# Reading a minibinder's interface with ThiS

The starting design is an 88-residue helical minibinder that rests mainly its second and fourth helices against the target, the sulfur carrier protein ThiS from Myxococcota.

Target sequence: MRATVCRALRVALGSHPACAASGSAFEYVPPVPTIVLNGEPQTIADGQTVAALLQQLGLDSRQVAVERNRDIVPRAEHGRTVLAEGDQLEVVTFVGGG

Starting design: MSEASKRLLAFIKGAISRLASLYKEALERGDEEEAFEIAKDLLALVRMARESGDKELVEEVAKEAERKLRENGVTMEEFIDFLNRMAQ

Binder helix 4 lies across the target's V64, A65, V92 and F94, while helix 2 reaches the target's I72, E67 and E90. Every structure and outcome described here is computed, not measured. Each variant is compared with the incumbent, the best design so far, and mutations always refer to binder residues.

## R50M, K55H, I80W and A87L

Consider R50M, K55H, I80W and A87L together. Do they raise, lower or preserve binding?

Prediction: They lower it sharply, leaving no reliable binding mode. R50 and K55 give up salt bridges to the target's E90 and E40, while I80 and A87, which touch hydrophobic target residues, become bulkier. No single mutation can be blamed.

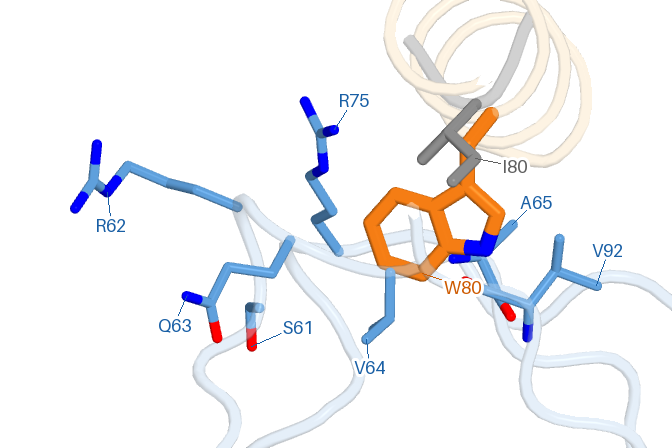
I80W laid onto the earlier pose near target V64, A65 and V92, with the old side chain gray, the new one orange and target residues blue. In every panel, a dashed line is a polar contact in that particular model; the text follows the consensus of the predictions, so the two can differ.

## K55R

How does K55R compare with the incumbent?

Prediction: It probably matches it. Arginine on helix 3 keeps lysine's positive charge and its salt bridge to the target's E40. The starting design stays.

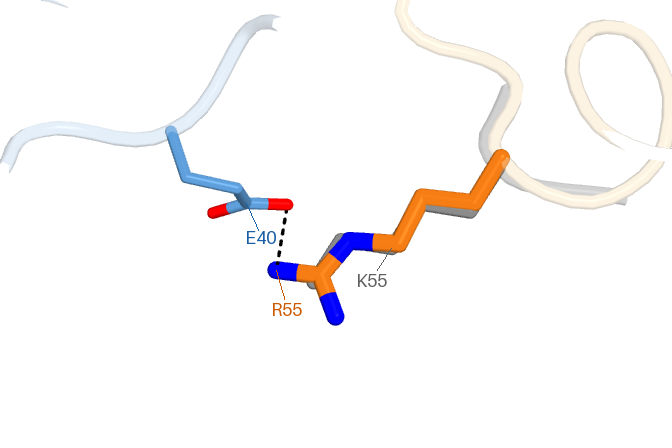
K55R beside target E40.

## E66A

Is E66A an upgrade for binding?

Prediction: No, it is a sideways move and is not kept. E66 on helix 3 has no lasting target contact, whereas alanine touches the target's F94 in a shifted pose. Binder K40 and L43 gain packing, but L83 loses some, and R50 and N84 lose hydrogen bonds to the target backbone. These changes may cancel.

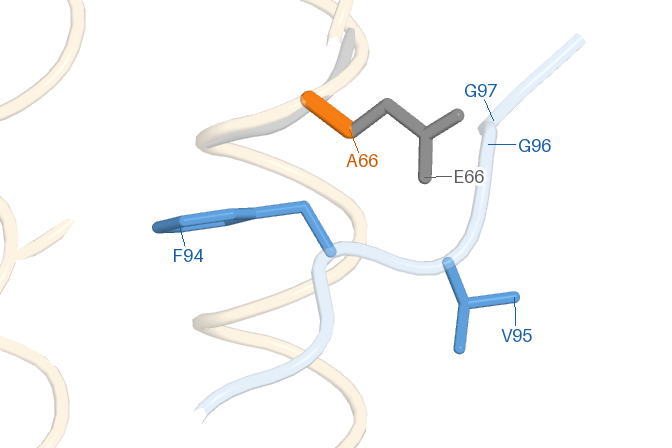
E66A near target F94 and V95, with the old binder laid onto the new pose.

## D81F

What happens to binding in the D81F variant?

Prediction: It likely goes down. D81 on helix 4 forms a salt bridge with the target's R75, which phenylalanine cannot replace, and the variant's placement becomes uncertain.

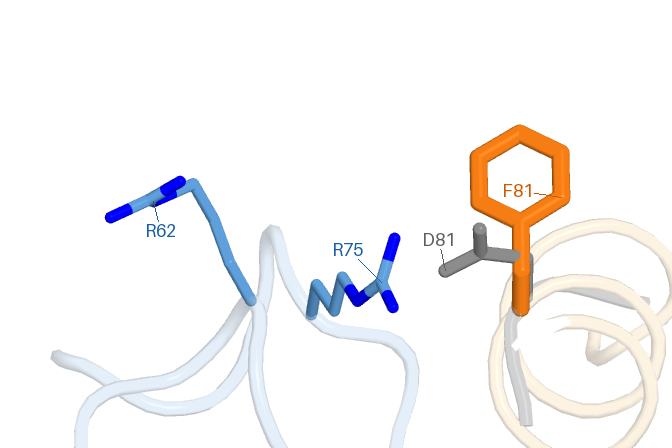
D81F laid onto the earlier pose near target R62 and R75.

## E77Q

Is binding gained or reduced with E77Q?

Prediction: Neither; it is about unchanged. This helix 4 position trades contact with the target's F94 for a hydrogen bond to the backbone of target R62, suggesting that its charge is dispensable. The starting design remains the incumbent.

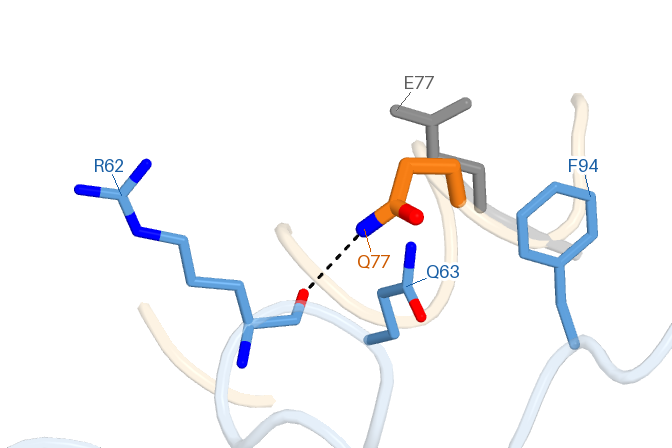
E77Q near target R62, Q63 and F94.

## E3P, E32D, L43M and K55R

Consider E3P, E32D, L43M and K55R together. Do they raise, lower or preserve binding?

Prediction: They raise it, and all four carry forward. L43 on helix 2 only grazes the target's E67, I72 and V92, while the longer, flexible methionine settles against E67 and I72. Positions 3 and 32 make no steady target contact, and R55 keeps the bridge to target E40. Methionine is a plausible contributor, but no variant isolates it.

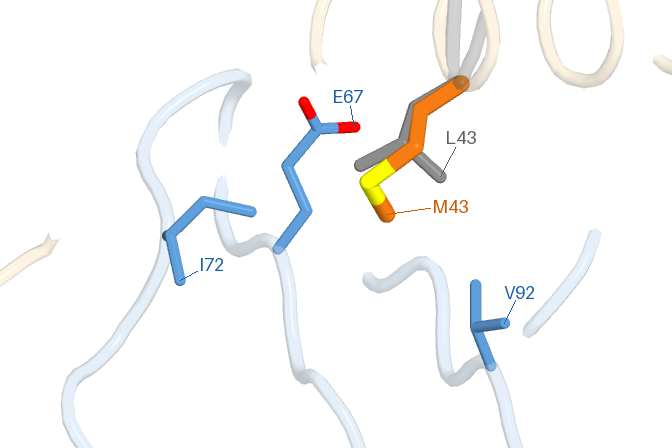
L43M near target E67, I72 and V92, with the old binder laid onto the new pose.

## R47Q

How does R47Q fare against the new incumbent?

Prediction: It probably falls far short. R47 on helix 2 forms a salt bridge with the target's E67 and lies along target R70 despite their like charges. With neutral glutamine, no dependable pose emerges, suggesting that the bridge outweighs the repulsion.

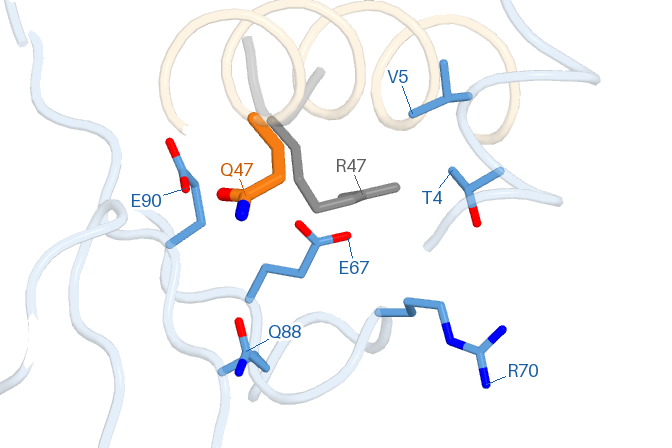
R47Q near target E67, R70, Q88 and E90.

## L19N

Is L19N an upgrade for binding?

Prediction: Yes, and it joins the incumbent. Neither leucine nor the polar asparagine at this helix 1 position holds a steady contact with the target, so the contacts do not explain the gain.

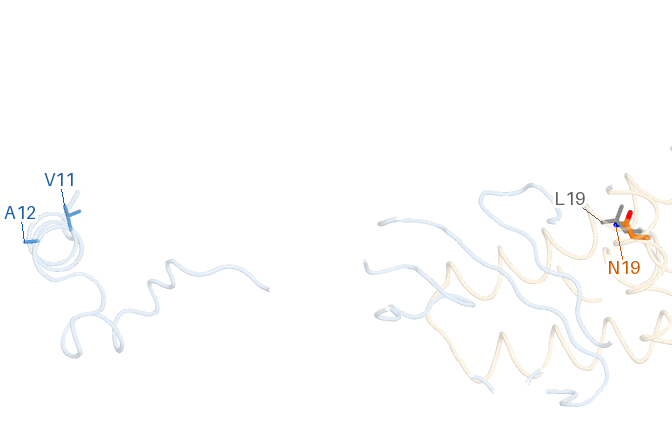
L19N with target V11 and A12.

## A62H

What happens to binding in the A62H variant?

Prediction: It likely goes down, so alanine stays. Neither side chain at this helix 3 position engages the target consistently, but binder M43 loses its contact with target I72. The larger histidine may disturb the fit indirectly.

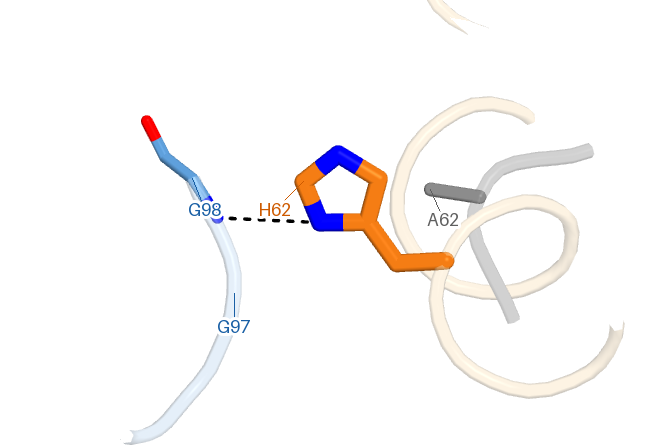
A62H near target G97 and G98.

## F36S

Is binding gained or reduced with F36S?

Prediction: Reduced, and greatly. F36 on helix 2 leans against the target's I72, a contact the small, polar serine does not keep. The ring may also support the binder's own helix packing.

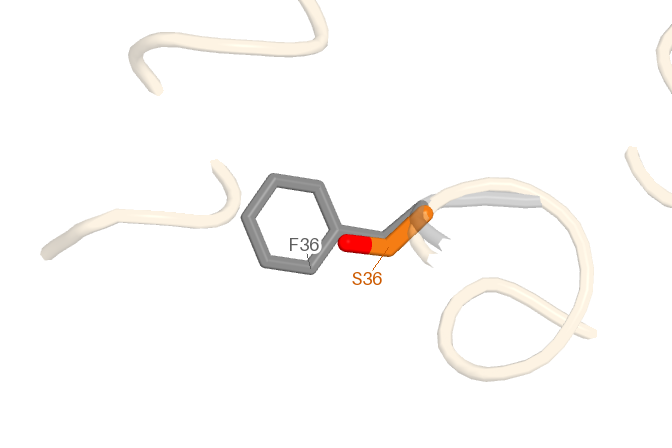
F36S with the old binder laid onto the new pose and no target residue close enough to draw.

## R50S

Consider R50S. Does it raise, lower or preserve binding?

Prediction: It raises it, and the variant becomes the incumbent. R50 on helix 2 makes a salt bridge to the target's E90 and a hydrogen bond to the backbone of target N38. Serine gives up both, but still touches N38 and hydrogen-bonds to E90. A short polar side chain may let the helix sit more comfortably.

Binder F36 also loses contact with target I72, and M43 with target E67. The I72 contact alone may therefore not explain the cost of F36S.

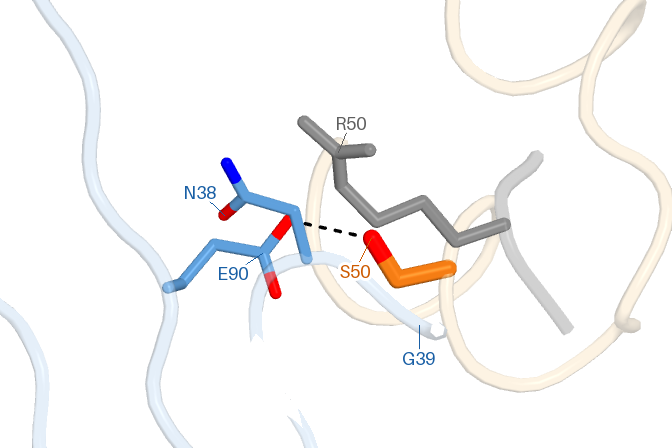
R50S beside target N38, G39 and E90.

## A87F

How does A87F compare with the incumbent?

Prediction: It probably does far worse. A87, near the end of helix 4, nestles against the target's I72 and P74. Phenylalanine leaves the docking uncertain, perhaps because a ring cannot fit where a methyl group does.

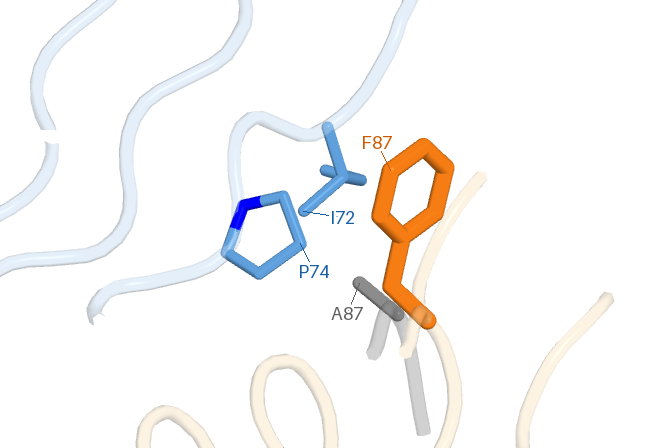
A87F beside target I72 and P74.

## R47H

Is R47H an upgrade for binding?

Prediction: No, it is a large downgrade. Histidine touches and hydrogen-bonds to the target's E90, but arginine's bridge to target E67 disappears, as does the one between binder E51 and target R70. Shorter and mostly neutral, histidine seems to lack the reach and charge this site needs.

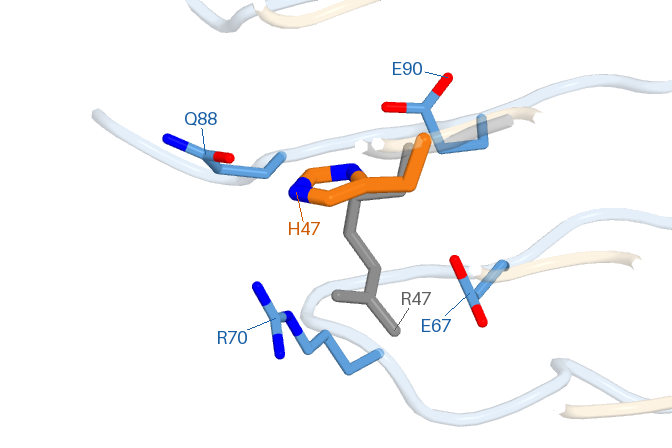
R47H among target E67, R70, Q88 and E90.

## A87N

What happens to binding in the A87N variant?

Prediction: It likely drops steeply. Alanine's fit against the target's I72 and P74 gives way to an unsettled pose. Asparagine is polar and phenylalanine is not, but both exceed alanine in size, which points to limited room.

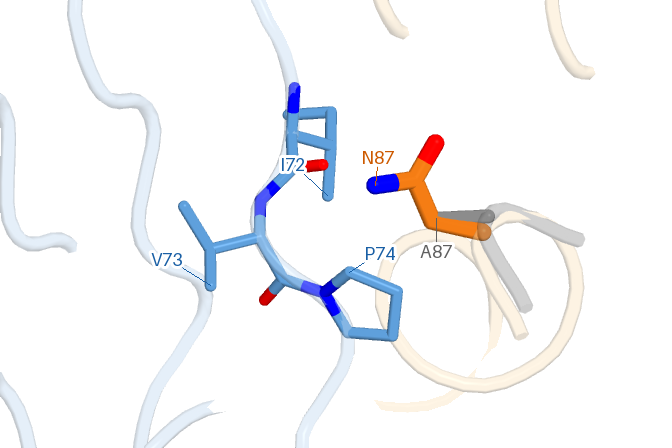
A87N laid onto the earlier pose near target I72, V73 and P74.

## I80Y

Is binding gained or reduced with I80Y?

Prediction: Greatly reduced. I80 on helix 4 fills a largely hydrophobic patch formed by the target's V64, A65, V92, T93 and F94. Tyrosine yields no trustworthy placement. Its ring is probably too large, which could also apply to tryptophan in the earlier combined variant.

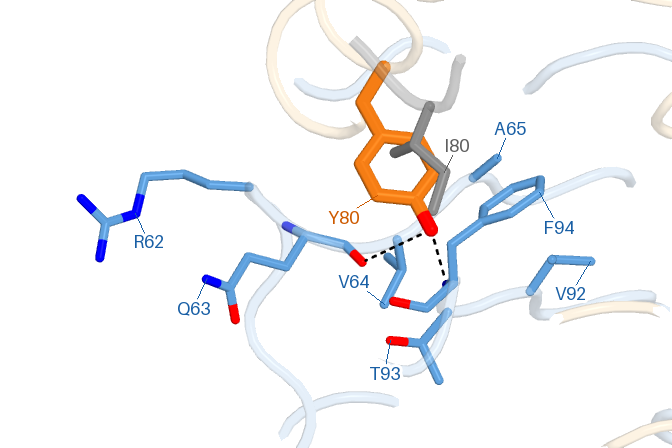
I80Y near target V64, A65, V92, T93 and F94.

## A62H with S50 present

Consider A62H on the incumbent that now carries S50. Does it raise, lower or preserve binding?

Prediction: It raises it, and the mutation is kept. Where alanine has no lasting contact, histidine now rests on the target's V92, and binder M76 reaches V92 too. Only R50S separates this background from the one where A62H hurts, so serine may allow a seating that brings the ring within reach.

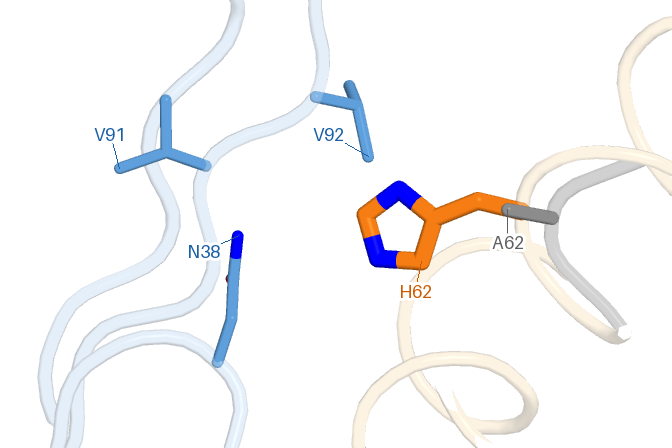
A62H near target N38, V91 and V92.

## R47Q with S50 and H62 present

How does R47Q compare with this incumbent?

Prediction: It probably does far worse again. Arginine touches the target's E67, R70, Q88 and E90 and forms a salt bridge with E67. Glutamine retains only the R70 and E90 contacts, and binder M76 loses target V92. Every replacement tried here removes the bridge, which supports its importance.

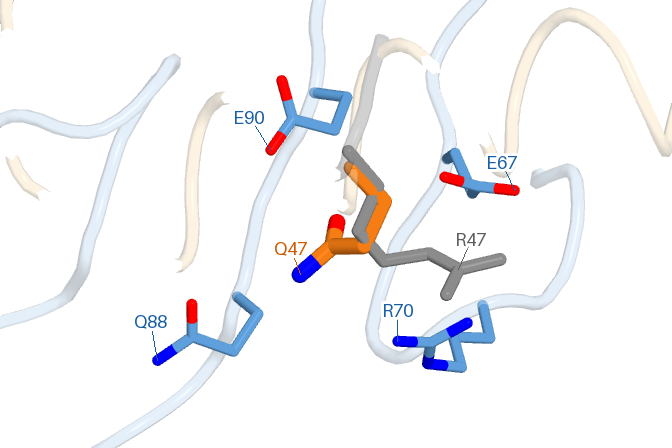
R47Q among target E67, R70, Q88 and E90.

## What this target wants from a binder

The best design carries E3P, L19N, E32D, L43M, R50S, K55R and A62H. It is predicted to bind far better than the start, through a confidently modelled interface.

Final design: MSPASKRLLAFIKGAISRNASLYKEALERGDDEEAFEIAKDLMALVRMASESGDRELVEEVHKEAERKLRENGVTMEEFIDFLNRMAQ

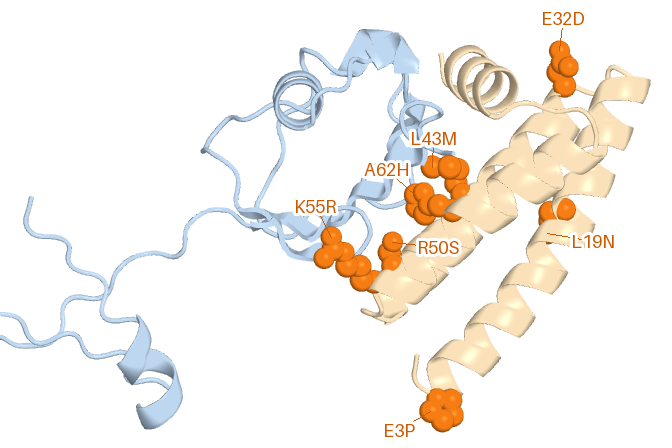
The final complex, with the target pale blue, the binder pale orange and side chains that differ from the start as orange spheres.

On binder helix 4, the predictions favor a compact hydrophobic side chain at 80 for the target patch around V64, A65 and V92, and alanine at 87 against target I72 and P74. They also favor an acid at 81 facing target R75. Binder N84 supplies hydrogen bonds to the target backbone, though it is never varied.

On helix 2, they favor arginine at 47 for target E67, a small hydrogen-bonding residue at 50 for target G39 and E90, and keeping phenylalanine at 36. Binder M43 covers target E67, I72 and V92, and binder E51 pairs with target R70, but neither is tested alone. On helix 3, histidine at 62 is favored only with S50 in place.

The predictions argue against aromatic bulk at 80, larger side chains at 87, serine at 36, and removing the charge at 47 or 81.